Mutating the interface between a nanobody and a cyclophilin-like protein

The target is a cyclophilin TM1367-like domain-containing protein from unclassified Alphaproteobacteria.

Target sequence: MSEKALIKTGHYNIEIDFLDTHTAKVIYSMLPIIGKVNFWGNEVYFYTDLKIKIEKEARQIVEKGEIAYWPQGDAIAIGYGPTPISINQEIRLASDCNIWATTEFDLELLNSLKEQQEIIITNEKNL

Starting nanobody, numbered sequentially along the chain: EVQLVESGGGLVQAGDSLRLSCTASGRISDAFYVAWFRQAPGKEREFVSVISHLLRTIDYADSVRGRFSISADSAKNTVYLQMNSLKPEDTAVYYCAVRWELLDGTLDTEEDYDHWGQGTQVTVSS

All structures and outcomes here are predicted computationally, not measured by experiment.

The first step is S29G, at a CDR1 serine that only grazes target W40. The mutation is strongly disfavored by the calculation, which finds no reliable binding pose. So slight a contact does not explain the loss, although glycine may loosen the loop. The starting design remains the parent, the best design so far and the basis for the next step.

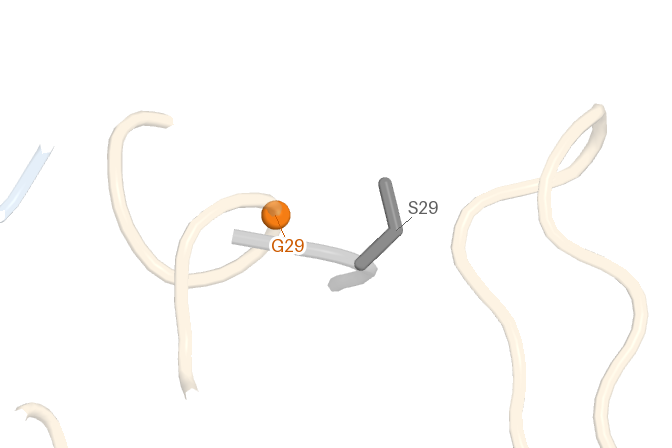
S29G overlaid on the parent's pose, with the old side chain gray and the new residue orange; target residues, blue in close-ups, are too distant to be drawn here. Throughout, dashed lines are the polar contacts of just the one model drawn; the description keeps to bonds found in a majority of the models.

S29D puts a negative charge in place of the same lightly engaged serine. Predicted affinity falls sharply, and the nanobody again has no dependable placement. The cause may lie in loop conformation, since the contacts suggest none.

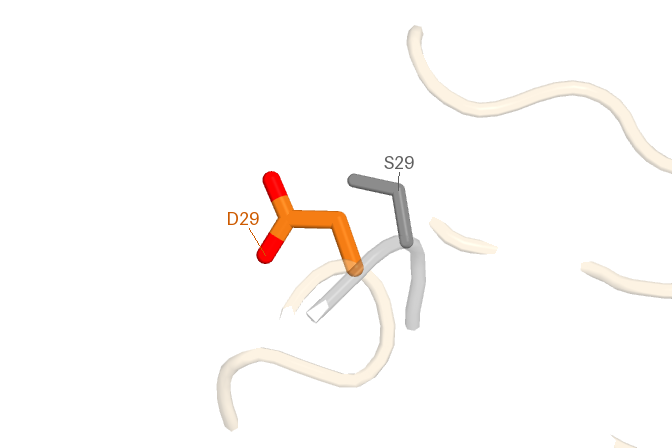
S29D overlaid on the parent's pose, with no target residue near enough to draw.

The next step combines D30F, L54F, L55Y and R56M. Binder D30 makes a backbone hydrogen bond to target W40 and rests on P84, while the three CDR2 residues cover target W40, Y47, W70 and Q72. The set is predicted to be severely damaging. No convincing complex forms, perhaps because the new rings crowd the site, but no single mutation can be blamed.

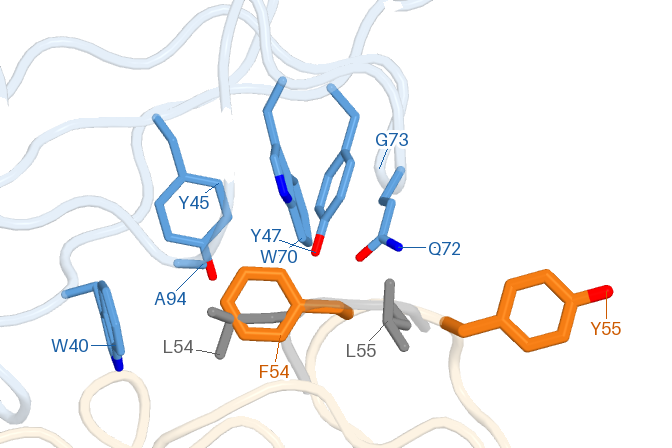
L54F and L55Y among target residues including W40, Y47, W70 and Q72.

R27D reverses the charge of a CDR1 arginine that brushes target F39, W40, G41 and E115. The modelled interface deteriorates so far that no pose can be trusted. A plausible reason is that attraction to the target's acidic E115 turns into repulsion.

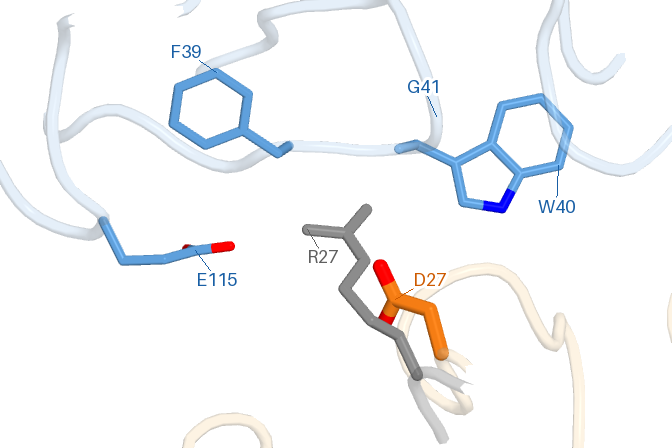
R27D overlaid on the parent's pose, beside target F39, W40, G41 and E115.

D30E adds a methylene to the aspartate that meets target W40 and P84. This is predicted to destabilize the complex greatly, leaving its geometry uncertain. The contacts give no clear cause, though the longer side chain may put its charge in a less suitable place.

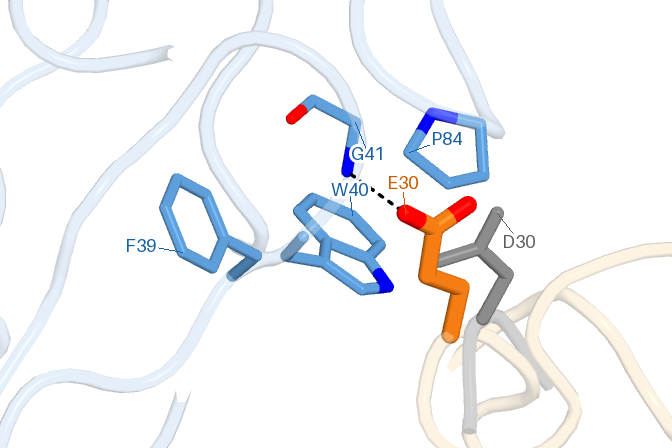
D30E with target F39, W40, G41 and P84.

In CDR3, L102R replaces a leucine lying against target Q72. Predicted affinity falls. The arginine still meets Q72, and binder R27 gains a hydrogen bond to the backbone of target G41, but binder F32 leaves target A94. The lost nonpolar contact may outweigh the new bond.

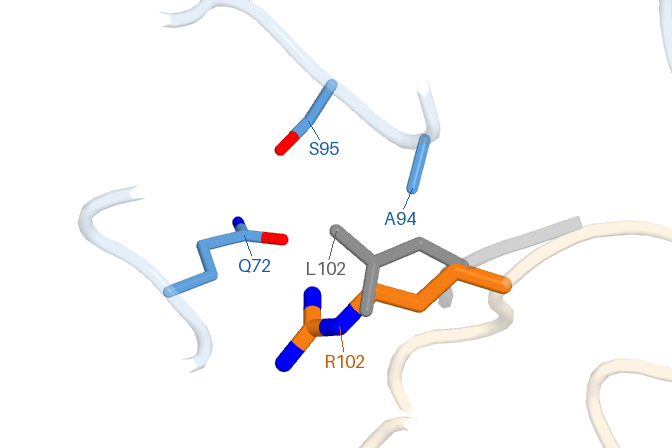
L102R with target Q72, A94 and S95.

L54K changes a CDR2 leucine that sits against target W40 and W70 and hydrogen-bonds through its backbone to Y47. The mutation is predicted to be advantageous, and this variant becomes the parent. Lysine keeps those contacts, adds packing against target Y45 and forms a salt bridge with target E43. Its methylene chain probably stands in for leucine along the aromatic rings while its amino group reaches the carboxylate.

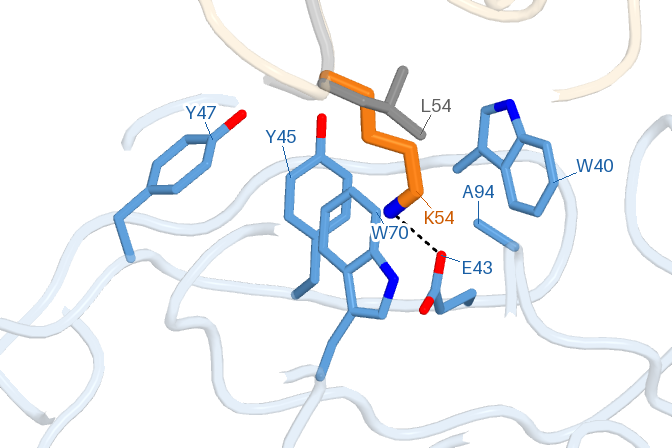
L54K with target W40, E43, Y45, Y47, W70 and A94.

R56K exchanges one positive residue for another where CDR2 leans on target Y47. The calculation strongly disfavors it and yields no credible pose. Charge alone seems insufficient here; arginine's flat guanidinium group may offer packing and hydrogen bonding that lysine cannot reproduce.

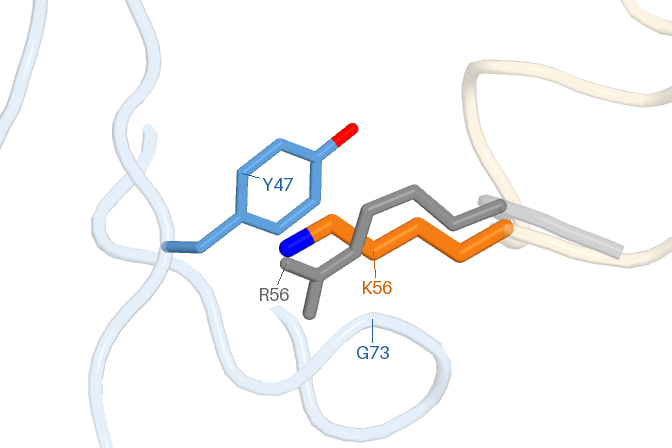
R56K overlaid on the parent's pose, beside target Y47 and G73.

D30W replaces the CDR1 aspartate, which in this parent bonds to the backbone of target G41 as well as contacting W40 and P84. The modelled interface improves, and W30 is carried forward with K54. Tryptophan retains the backbone hydrogen bond to target W40, bonds to the backbone of F39 in place of G41, and lies across W40, G41 and P84. The indole probably suits this patch by combining a broad nonpolar face with a hydrogen-bond donor.

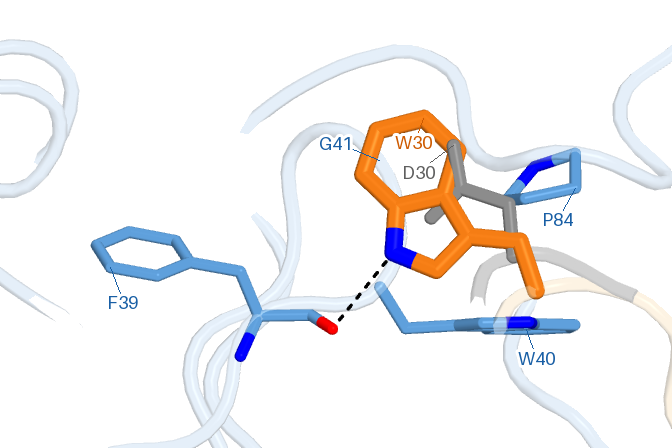
D30W with target F39, W40, G41 and P84.

L102I moves the branch point of the leucine that contacts target Q72. The change is disfavored by the calculation. Isoleucine only skims target Q72, A94 and S95, suggesting that its shape fits less closely in this parent.

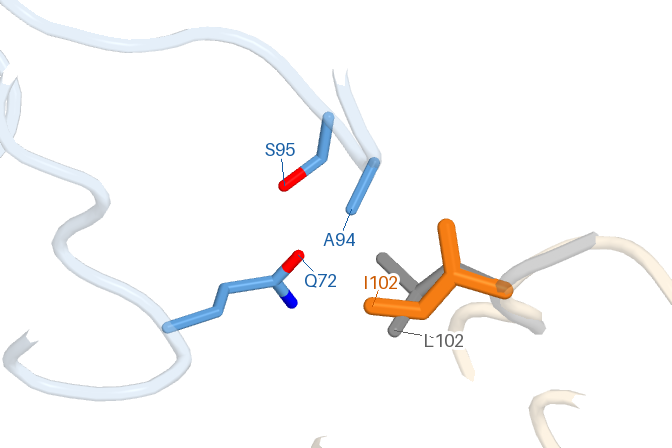
L102I with target Q72, A94 and S95.

L55V shortens a CDR2 leucine that spans target W70 and Q72. Predicted affinity drops steeply. Valine keeps W70 but no longer reaches Q72. Binder F32 picks up target W40, while binder K54 and E101 lose the contacts they make in the parent with target A94 and I85, respectively. The leucine's reach thus appears to help seat the whole nanobody.

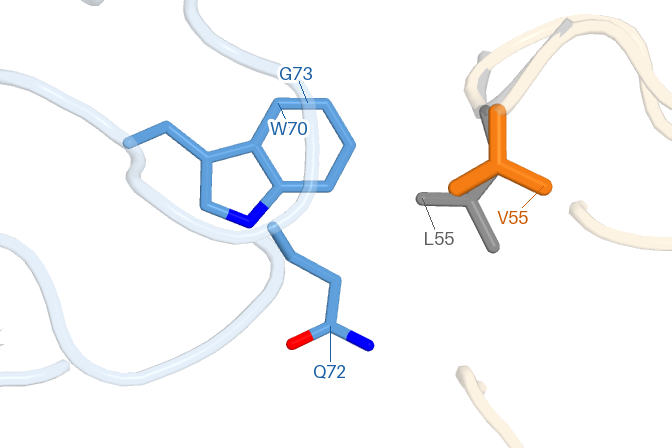
L55V with target W70, Q72 and G73.

L102D puts a carboxylate in place of the leucine beside target Q72. It is predicted to destabilize the complex. Aspartate trades packing for a hydrogen bond to Q72, which may not repay the cost of removing water from a charged group.

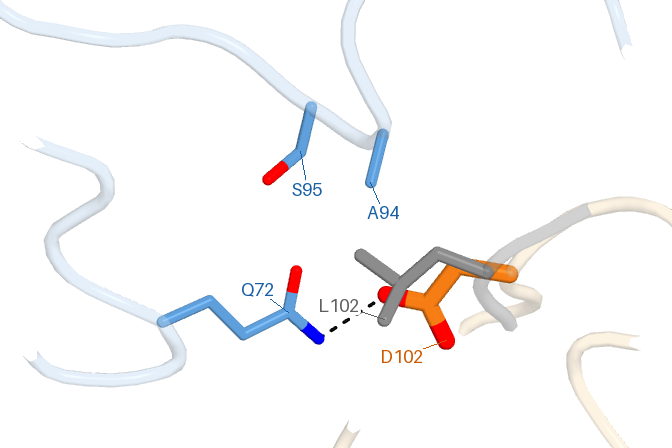
L102D with target Q72, A94 and S95.

K54E, L55V, R56K and L102D are then made together, replacing the lysine that pairs with target E43 and residues that lie against target Y47, W70 and Q72. The combination is heavily disfavored, with no well-defined pose in the calculation. Glutamate would be expected to repel E43, but each of the other mutations has already fared poorly alone, so its share is unknown.

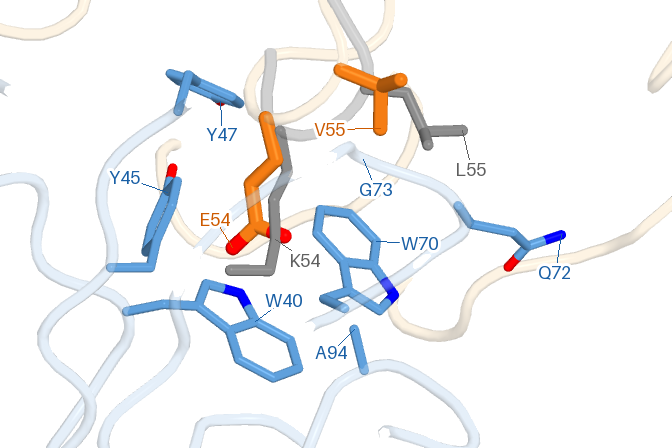
K54E and L55V overlaid on the parent's pose, near target residues including W40, Y45, W70 and Q72.

Another step joins S29E, F32V, W100Y and L102I. In the parent, S29 has no persistent contact, F32 lies against target W70 and A94, W100 grazes target W40 and I85, and L102 meets target Q72. The set is predicted to stabilize the complex, and all four mutations enter the parent. Y100 now rests on target P84, I102 contacts target Q72 and A94, and binder R56 gains a hydrogen bond to the backbone of target G73. E29 has no lasting partner, and V32 only brushes target W40. No mutation can be credited individually, but since L102I is unfavorable alone, the smaller residues at 32 and 100 may let the loops settle differently.

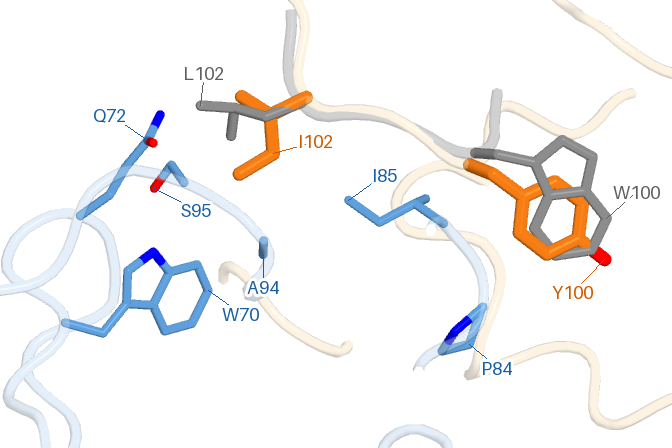
L102I and W100Y with target W70, Q72, P84, I85, A94 and S95.

K54F substitutes an aromatic ring for the lysine that pairs with target E43 and runs along W40, Y45, W70 and A94. The modelled interface deteriorates markedly. Phenylalanine preserves those packing partners and the backbone bond to target Y47, but the salt bridge disappears, as does the backbone bond from binder H53 to Y47. Packing alone apparently cannot replace the charge pair.

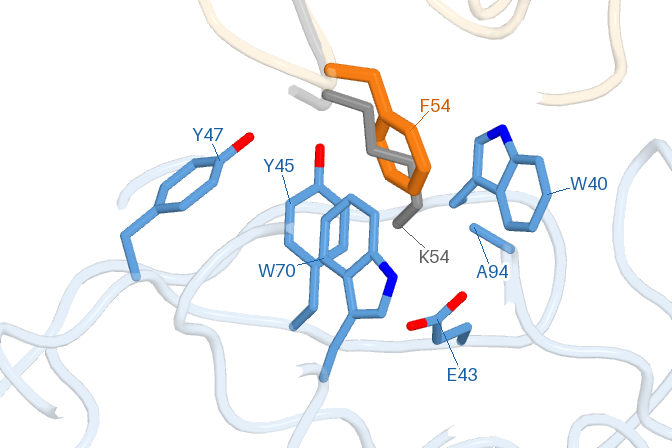
K54F with target W40, E43, Y45, Y47, W70 and A94.

K54I places a branched aliphatic residue at the same site, between target E43 and the aromatic rings. A large fall in predicted affinity follows. Isoleucine keeps target W40, W70 and the backbone bond to Y47 but loses E43, Y45 and A94, and binder H53 and R56 lose their hydrogen bonds to the target. This supports the inference that both the length and the charge of lysine matter.

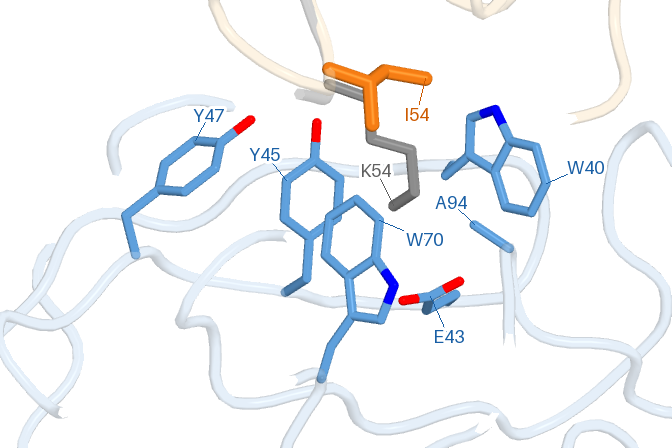
K54I with target W40, E43, Y45, Y47, W70 and A94.

R56Y replaces the arginine that lies on target Y47 and bonds to the backbone of G73. The mutation is predicted to be very damaging. Tyrosine still contacts Y47, but the G73 bond is lost, together with the backbone bond from binder H53 to Y47. Arginine probably steadies CDR2 by engaging both target residues at once.

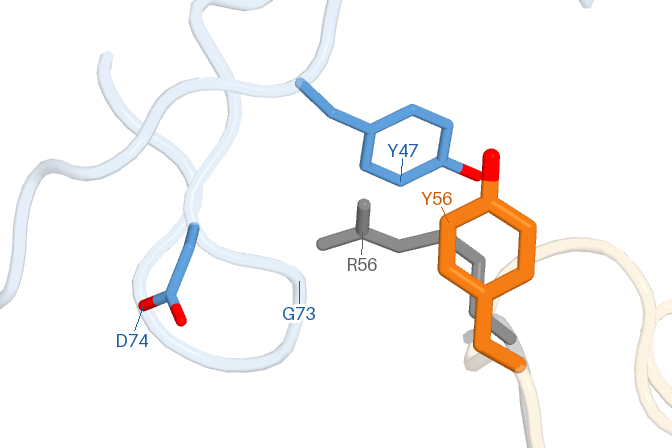
R56Y with target Y47, G73 and D74.

R27Y, K54E, L55W and Y100K change all three binding loops. In the parent, R27 and K54 form salt bridges with target E115 and E43, L55 covers target W70 and Q72, and Y100 touches target P84. The calculation strongly disfavors the set and cannot place the nanobody with confidence. Removing both salt bridges is a likely contributor, although the individual effects cannot be separated.

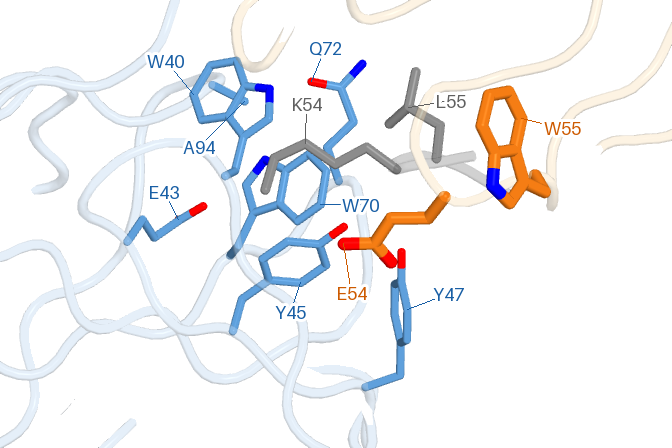
K54E and L55W overlaid on the parent's pose, near target residues including W40, E43, W70 and Q72.

The best design overall carries S29E, D30W, F32V, L54K, W100Y and L102I. Its interface is modelled with confidence, and the calculation favors it over the starting nanobody by a wide margin.

Final sequence: EVQLVESGGGLVQAGDSLRLSCTASGRIEWAVYVAWFRQAPGKEREFVSVISHKLRTIDYADSVRGRFSISADSAKNTVYLQMNSLKPEDTAVYYCAVRYEILDGTLDTEEDYDHWGQGTQVTVSS

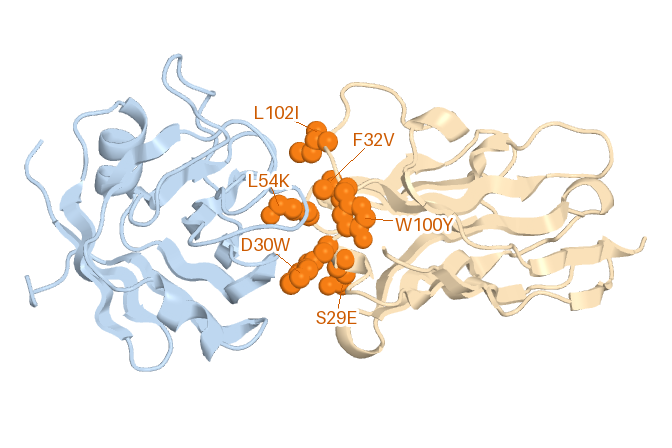
The whole final complex, with the target pale blue, the nanobody pale orange and the side chains that differ from the start as orange spheres.

The predictions favor a binder that covers this target's aromatic residues while satisfying the polar groups around them. CDR2 carries much of that interface. Binder position 54 calls for a long, positive side chain, lysine here, that runs along target W40, Y45 and W70 and pairs with E43. Leucine at 55 spans target W70 and Q72, arginine at 56 links target Y47 and the G73 backbone, and the main chain of binder residues 53 and 54 bonds to Y47.

In CDR1, the calculation prefers tryptophan at 30 against target F39, W40, G41 and P84, with arginine at 27 facing target E115. In CDR3, Y100 and E101 cover target P84 and I85, and position 102 suits an aliphatic residue beside target Q72, with isoleucine favored only alongside its companion mutations. The predictions argue against purely nonpolar residues at 54, shortening 55, replacing the arginine at 56, a charge at 102, aspartate at 27 and glutamate at 30. They also disfavor glycine and aspartate at 29, a position that scarcely meets the target.